Researcher: The target is a DUF3077 domain-containing protein from Xanthomonas.

Target sequence: MQINADSIRENVFFRRLSEAQSAEGSNGIHWSDLPISFGTALQCAHLDHCICGLHGLLELLHANQGACEGGQLGLGDDLTDRLFYASRALTASAKDKLTEMQQRIASASQ

Starting minibinder sequence: MKKEEIQKKIEILKADLKIAKEFKKKYEELMSEGEEFYKKSKDKGSFNVKFLEIIIDELEENIIALEKIIKNLEKKIKELEKQ

The predicted pose of the binder on its target:
């Protein structure tokens, strides 16, 4: 298989990857401009980054599976495993931040 | 606490509540995407099925945490509005 710029764009994996990157690039929200608490703004930015990262990683992994099923060039097993671990790290990071929000809300009640 | 400070706190909490509901929706959409990926992977016998199960379970835990945050915010707003 010859790999060049046009071949990369026509590959299902790289086409879906390009689409996912575009969706992530559209999240230029300035959280500090919203009428919310400063602590909530920081947590919202983190949660938003986790959502965007997870979406991109799942799209990447989904595109890789489609390409491999179609007999096309994809990611190696080692990189695929690392990306799944990254996805897990993002969900765990989001959970940590949500726990912090719960604690902050509980403390404000006292 | 001054009446002005209480009203300001209510407005901040209402904004927080709106944002929490938006995040819950975003995580529900993300989990739905993961579940579709899981079903496709399971039908093909992909080695990725185990990782997808874990990610979906963790997303569900995130959604549950958001539900608790939403309920706590609603309760706190209601309590402050009685003052």
């Amino acid at each position: 298989m010859q790999i060049n710029a046009d071949s990369i764009r026509e590959n299902v994996f790289f086409r879906r990857l390009s689409e996912a990157q575009s969706a992530e690039g559209s999240n230029g929200i300035h959280w500090s401009d919203l009428p919310i608490s400063f602590g909530t703004a920081l947590q919202c930015a983190h949660l938003d980054h986790c959502i965007c990262g997870l979406h991109g990683l799942l799209e990447l992994l989904h595109a890789n599976q489609g390409a491999c099923e179609g007999g096309q060039l994809g990611l190696g097993d080692d990189l695929t495993d690392r990306l799944f671990y990254a996805s897990r790290a993002l969900t765990a990071s989001a959970k940590d931040k949500l726990t912090e929000m719960q604690q902050r809300i509980a403390s404000a009640s006292q | 606490m001054k009446k002005e400070e209480i009203q300001k706190k209510i407005e901040i909490l209402k904004a927080d509540l709106k944002i929490a509901k938006e995040f819950k929706k975003k995580y529900e959409e993300l989990m739905s995407e993961g579940e579709e990926f899981y079903k496709k992977s399971k039908d093909k016998g992909s080695f990725n099925v185990k990782f997808l199960e874990i990610i979906i379970d963790e997303l569900e835990e995130n959604i549950i945490a958001l539900e608790k945050i939403i309920k706590n915010l609603e309760k706190k707003i209601k309590e402050l509005e009685k003052q």

Modeller: Every structure here is predicted, and every verdict on binding is computed from those structures rather than measured.

Researcher: What happens with L66Q and L73I, both in the binder's second helix?

Modeller: The pair comes out behind in the prediction. One change makes a leucine polar and the other shifts a leucine's branch point, but neither design settles into a reliable pose, so contacts cannot explain the result. The starting design remains the incumbent.

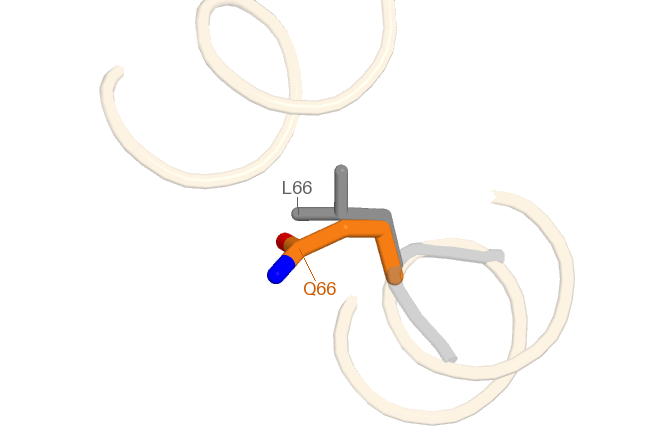
L66Q with the old binder laid onto the new pose, old side chain gray and new orange; target residues, blue in the close-ups, are too distant to be drawn here. These views use one predicted model apiece and draw its polar contacts as dashes; the text follows the consensus of the predictions, so the two can differ.

Researcher: And F23H in the first helix with F47W in the second?

Modeller: Computed binding goes down, and both are dropped. The binder trades phenylalanines for a more polar ring and a bulkier one, but its placement is too uncertain to blame either.

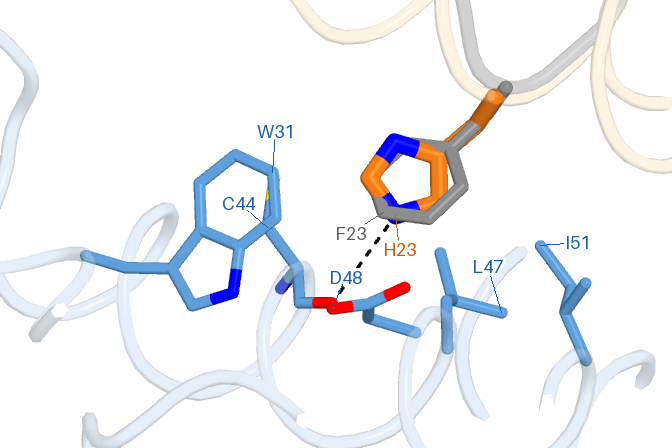
F23H with the target's Trp31, Cys44, Leu47, Asp48 and Ile51.

Researcher: What about S46N, in the loop between the helices?

Modeller: It is predicted to be tolerated, without any gain. One small polar side chain replaces another, the pose stays unresolved, and the incumbent stands.

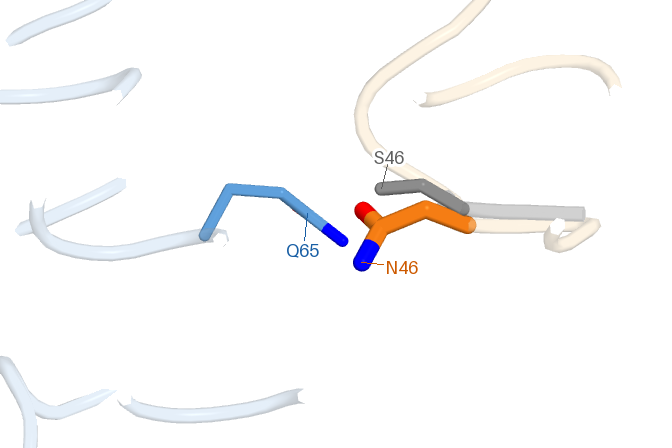
S46N with the target's Gln65.

Researcher: The next step combines D16N in the first helix and K76F in the second.

Modeller: That variant is expected to be a weaker binder and is set aside. Both changes remove a charge, but without a trustworthy pose before or after, the cause is unclear.

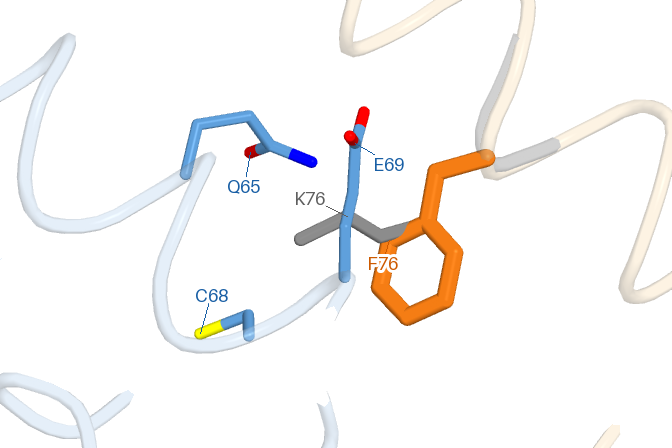
K76F, the old binder laid onto the new pose, with the target's Gln65, Cys68 and Glu69.

Researcher: How does N72L fare, late in the second helix?

Modeller: It is favored by the calculation and becomes the incumbent. With asparagine there was no dependable pose; now there is one, with the binder's Leu72 against the target's Ile105. A nonpolar side chain that also suits a helix plausibly helps anchor this end.

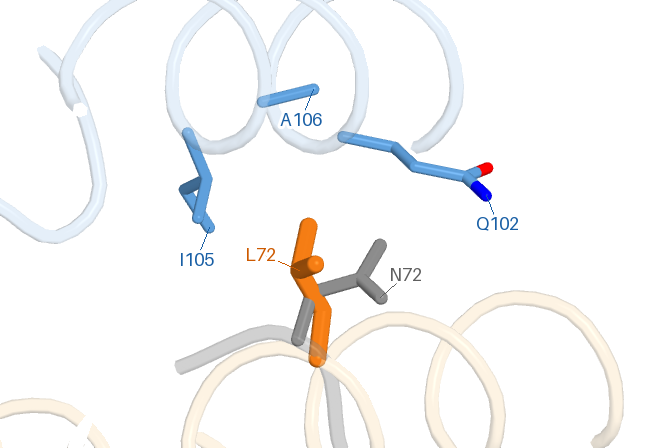
N72L with the target's Gln102, Ile105 and Ala106.

Researcher: With Leu72 in the binder, what does E61Y do in the same helix?

Modeller: The calculation disfavors it, so the glutamate stays. The binder's Glu61 forms a salt bridge with the target's Lys95, which neutral tyrosine cannot replace, and the pose becomes uncertain again. The charge pair may help position the helix.

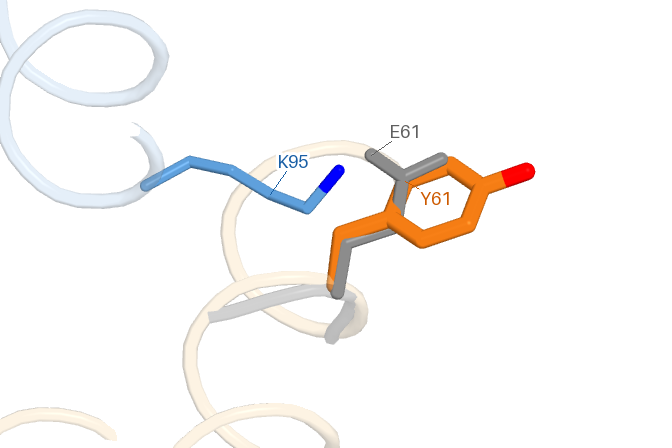
E61Y with the target's Lys95.

Researcher: And E58Q, one turn earlier?

Modeller: Computed binding is about level, and the incumbent is retained. The binder's Glu58 has a salt bridge to the target's Arg88 and a hydrogen bond to its Thr91. Glutamine gives up the charge pair but keeps the hydrogen bond and rests against both residues, which suggests that the charge is dispensable here.

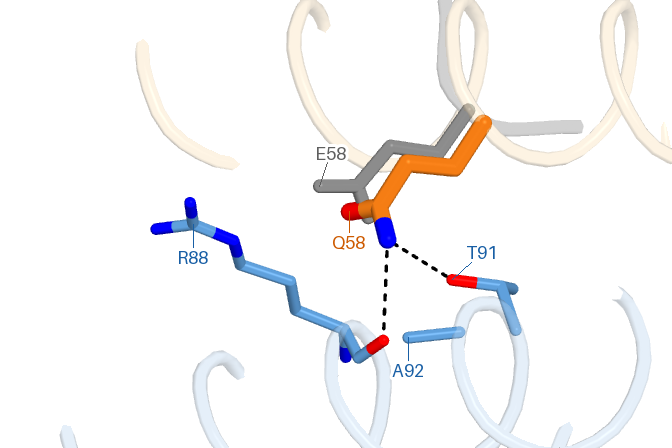
E58Q with the target's Arg88, Thr91 and Ala92.

Researcher: What about L30Q and L59A, one in each helix?

Modeller: Together they are predicted to be severely damaging, and both leucines stay. The binder's Leu30 nestles against the target's Leu54, His55 and Leu58, while its Leu59 meets the target's Thr91. With one made polar and the other shortened, no reliable pose survives. Lost nonpolar packing is the likely cause, though their shares cannot be separated.

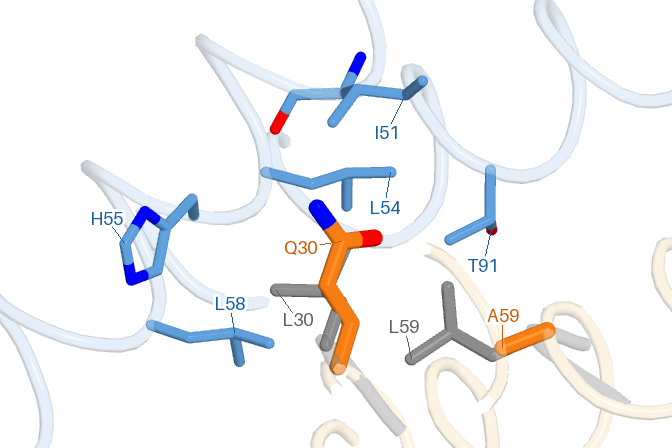
L30Q and L59A, laid onto the earlier design's pose, with the target's Ile51, Leu54, His55, Leu58 and Thr91.

Researcher: This step makes D16E and E33L in the first helix.

Modeller: It comes out ahead in the prediction, and both changes carry forward. The binder's Asp16 only grazes the target's Ile36 and Ser37, whereas the longer glutamate reaches its Thr40 and forms a salt bridge with its Arg104. The binder's Glu33 hydrogen-bonds to the target's His55 but sits near the like-charged Glu59. Leucine gives up that bond, removes the repulsion and lies against the target's Leu58 and Glu59. Either change could account for the gain.

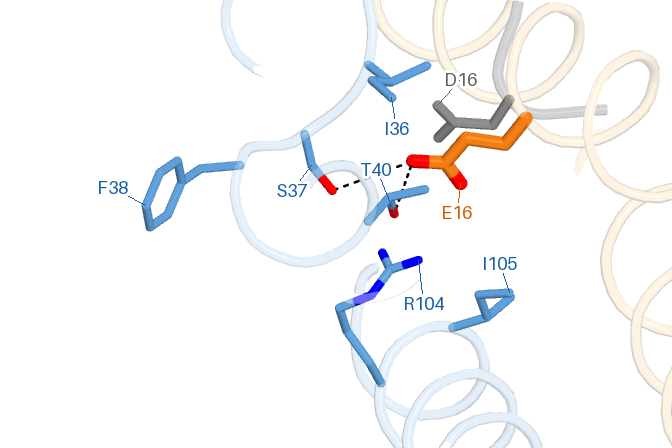
D16E with the target's Ile36, Ser37, Phe38, Thr40, Arg104 and Ile105.

Researcher: And A15Q, next door?

Modeller: The prediction is essentially unchanged, so alanine stays. Glutamine turns a faint touch on the target's Pro35 and Ile36 into fuller contact, but that extra contact with a target loop apparently adds little.

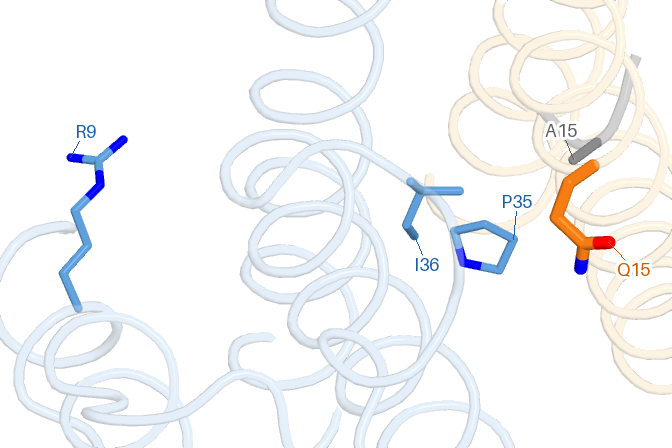
A15Q with the target's Arg9, Pro35 and Ile36.

Researcher: What follows from K40R, at the end of the first helix, and N48R, early in the second?

Modeller: Computed binding goes up, making this the incumbent. The binder's Asn48 hydrogen-bonds to the target's Gln65 and touches its Phe84. Arginine keeps the Phe84 contact and reaches the target's Thr80, Asp77 and Asp81, forming salt bridges with the aspartates and a hydrogen bond to the Asp77 backbone. The binder's Lys40 merely brushes the target's His62 and Gln65, and its replacement lands near the target's like-charged Arg16. Nearby, the binder's Lys42 gains a backbone hydrogen bond to the target's Glu69, while its Ser41 loses a bond to the target's Gln65. N48R looks the likelier contributor, but no variant isolates it.

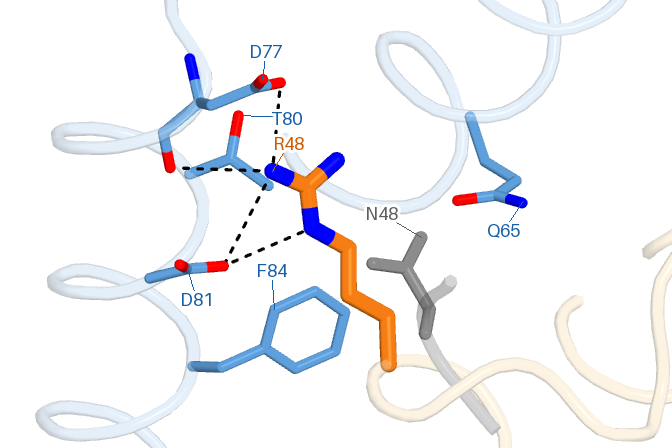
N48R with the target's Gln65, Asp77, Thr80, Asp81 and Phe84.

Researcher: How about F37L in the first helix with E61G in the second?

Modeller: This variant is expected to be a much weaker binder and is dropped. The binder's Phe37 spans the target's Leu61, His62, Gln65 and Phe84, and the smaller leucine misses Phe84. Glycine at binder position 61 loses the salt bridge to the target's Lys95 and may also loosen the helix. Either loss could matter.

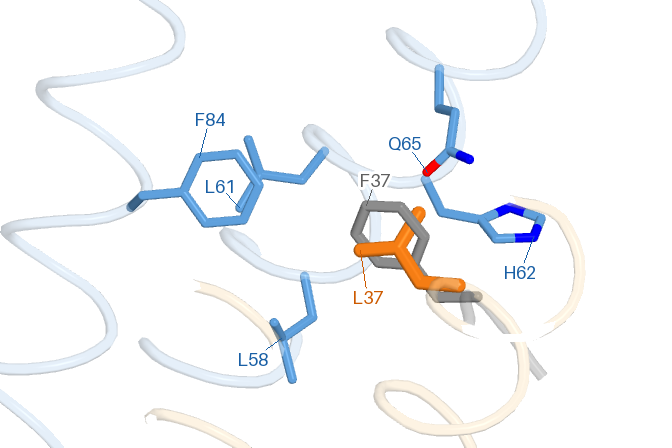
F37L with the target's Leu58, Leu61, His62, Gln65 and Phe84.

Researcher: And I55G alone, in the second helix?

Modeller: It falls behind in the prediction, so isoleucine stays. The binder's Ile55 leans on the target's Arg88, while glycine makes no lasting contact. The binder's Glu58 and Leu59 also lose their hydrogen bond and packing, respectively, with the target's Thr91. Removing the side chain probably unsettles this whole stretch.

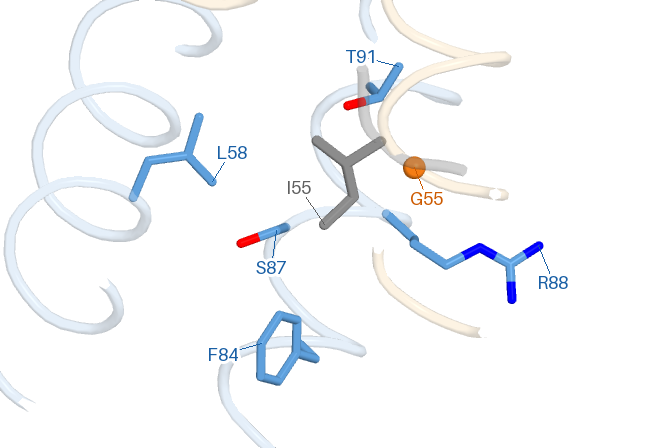
I55G with the target's Leu58, Phe84, Ser87, Arg88 and Thr91.

Researcher: What does I69F do, further along that helix?

Modeller: It is predicted to be advantageous and joins the incumbent. The binder's Ile69 touches the target's Leu98 and Gln102, whereas phenylalanine covers its Met101, Gln102 and Ile105. The binder's Ala65 also gains a backbone hydrogen bond to the target's Gln102, though a few contacts elsewhere disappear. The broad ring seems to fit this largely nonpolar surface better.

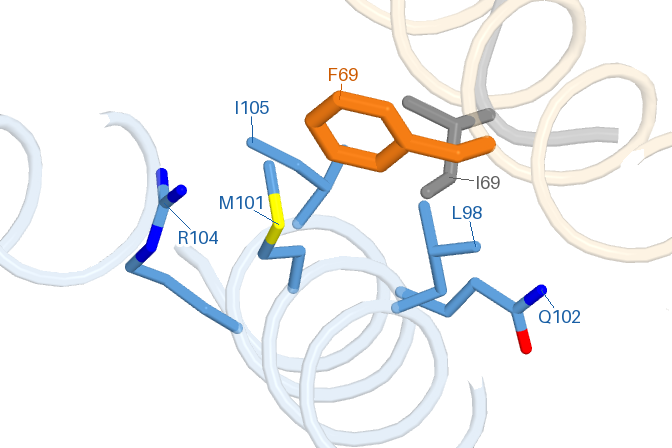
I69F with the target's Leu98, Met101, Gln102, Arg104 and Ile105.

Researcher: Back in the first helix, what about K26A?

Modeller: The calculation treats it as neutral, and the incumbent holds. The binder's Lys26 hydrogen-bonds to the target's Ser26 and lies against its Ile51, which alanine hardly reaches. Those lysine contacts appear to contribute little.

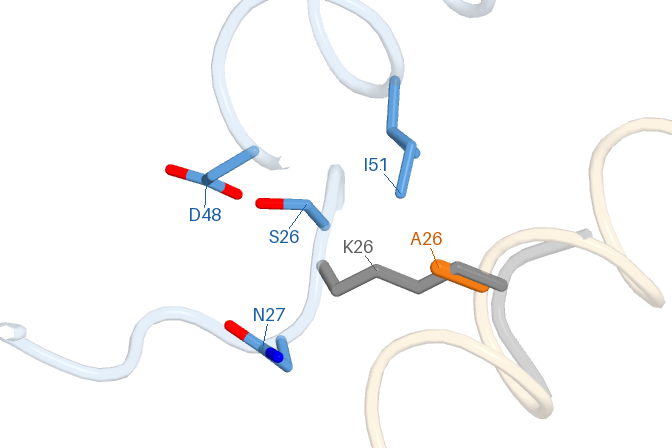
K26A with the target's Ser26, Asn27, Asp48 and Ile51.

Researcher: This step pairs F37L with S41L, in the binder's loop.

Modeller: Computed binding drops, and neither is kept. This time the binder's Leu37 retains all of the phenylalanine's partners. Its Ser41 scarcely meets the target's Gln65 and Glu69, while leucine settles against the target's Gln65 and Phe84. Further away, however, the binder's Glu16 loses its salt bridge to the target's Arg104, and its Ile12 leaves the target's Pro35 and Ile36. A shift of the first helix may outweigh the local gain.

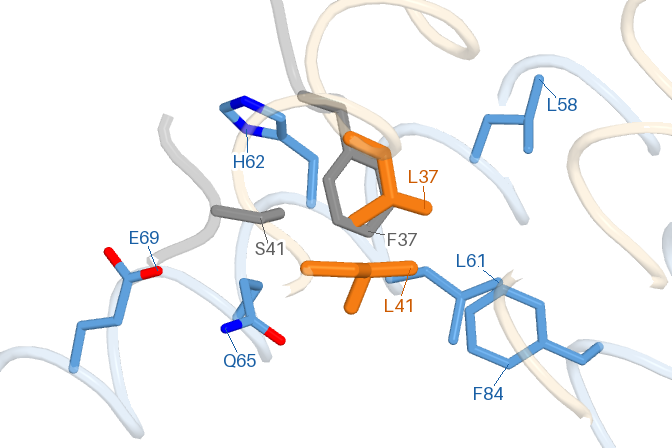
F37L and S41L with the target's Leu58, Leu61, His62, Gln65, Glu69 and Phe84.

Researcher: And S41L with Y27F, in the first helix?

Modeller: That pair comes out far behind in the prediction and is discarded. The binder's Tyr27 rests on the target's Ile51; phenylalanine, lacking the hydroxyl, keeps that contact and adds the target's Ala94. The binder's Leu41 meets the target's Gln65, but its neighbor Lys42 loses its packing and backbone hydrogen bond with the target's Glu69. A disturbed loop may contribute, though the contacts do not fully explain so large a drop.

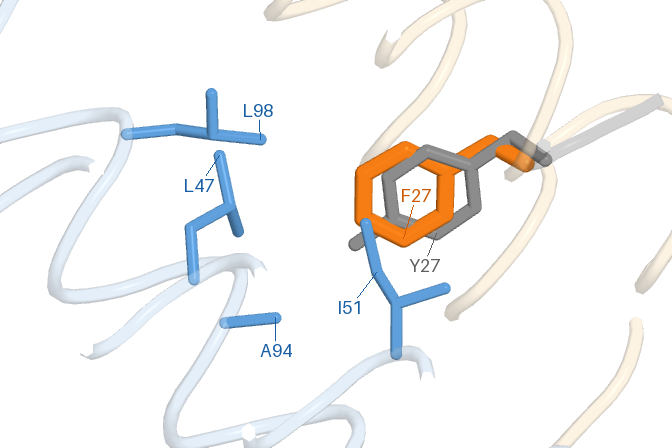
Y27F with the target's Leu47, Ile51, Ala94 and Leu98.

Researcher: What about F37L together with F69I?

Modeller: The calculation strongly disfavors it, and both phenylalanines stay. The binder's Leu37 holds the target's Leu61 and His62 but loses its Gln65 and Phe84. The binder's Ile69 returns to the target's Leu98 and Gln102, giving up its Met101 and Ile105. The binder's Arg40 gains a salt bridge with the target's Glu69 as its Lys42 lets go of that residue. The earlier step at position 69 suggests that losing that ring explains part of the decline.

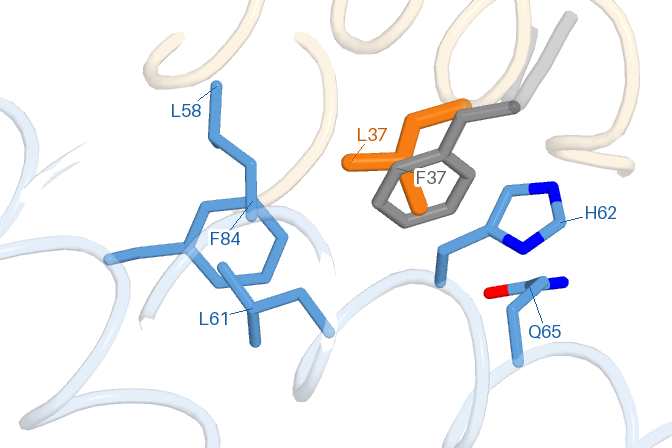
F37L with the target's Leu58, Leu61, His62, Gln65 and Phe84.

Researcher: Which design is best overall?

Modeller: The incumbent carrying D16E, E33L, K40R, N48R, I69F and N72L. It comes out far ahead of the start in the prediction, with a well-defined modelled interface.

Its sequence is: MKKEEIQKKIEILKAELKIAKEFKKKYEELMSLGEEFYKRSKDKGSFRVKFLEIIIDELEENIIALEKFIKLLEKKIKELEKQ

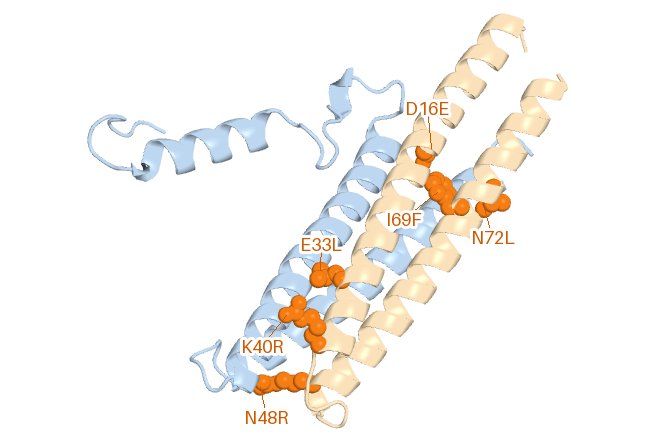
The whole final complex, target pale blue and binder pale orange, with side chains that differ from the start as orange spheres.

Researcher: So what does this target want from a binder?

Modeller: The predictions favor nonpolar packing along both binder helices. The clearest evidence comes from single changes: phenylalanine at binder position 69 and leucine at 72, covering the target's surface around Met101, Gln102 and Ile105, and isoleucine at 55, against its Phe84 and Arg88. Paired changes also support the binder's Leu30, Leu33 and Phe37, along the target helix from Ile51 to Gln65, and its Leu59, on the target's Thr91.

Charges are favored where they meet an opposite charge: the binder's Glu61 by the target's Lys95 and, less certainly, its Glu16 by the target's Arg104 and its Arg48 by the target's Asp77 and Asp81. Binder positions 15, 26 and 58 tolerate the substitutions tried, so a contact gained or lost does not always move computed binding.

The predictions argue against glycine in the contacting stretch of the second helix, and against shrinking the main nonpolar side chains or making them polar. Every variant with F37L or S41L also falls behind in the calculation, although neither change appears alone.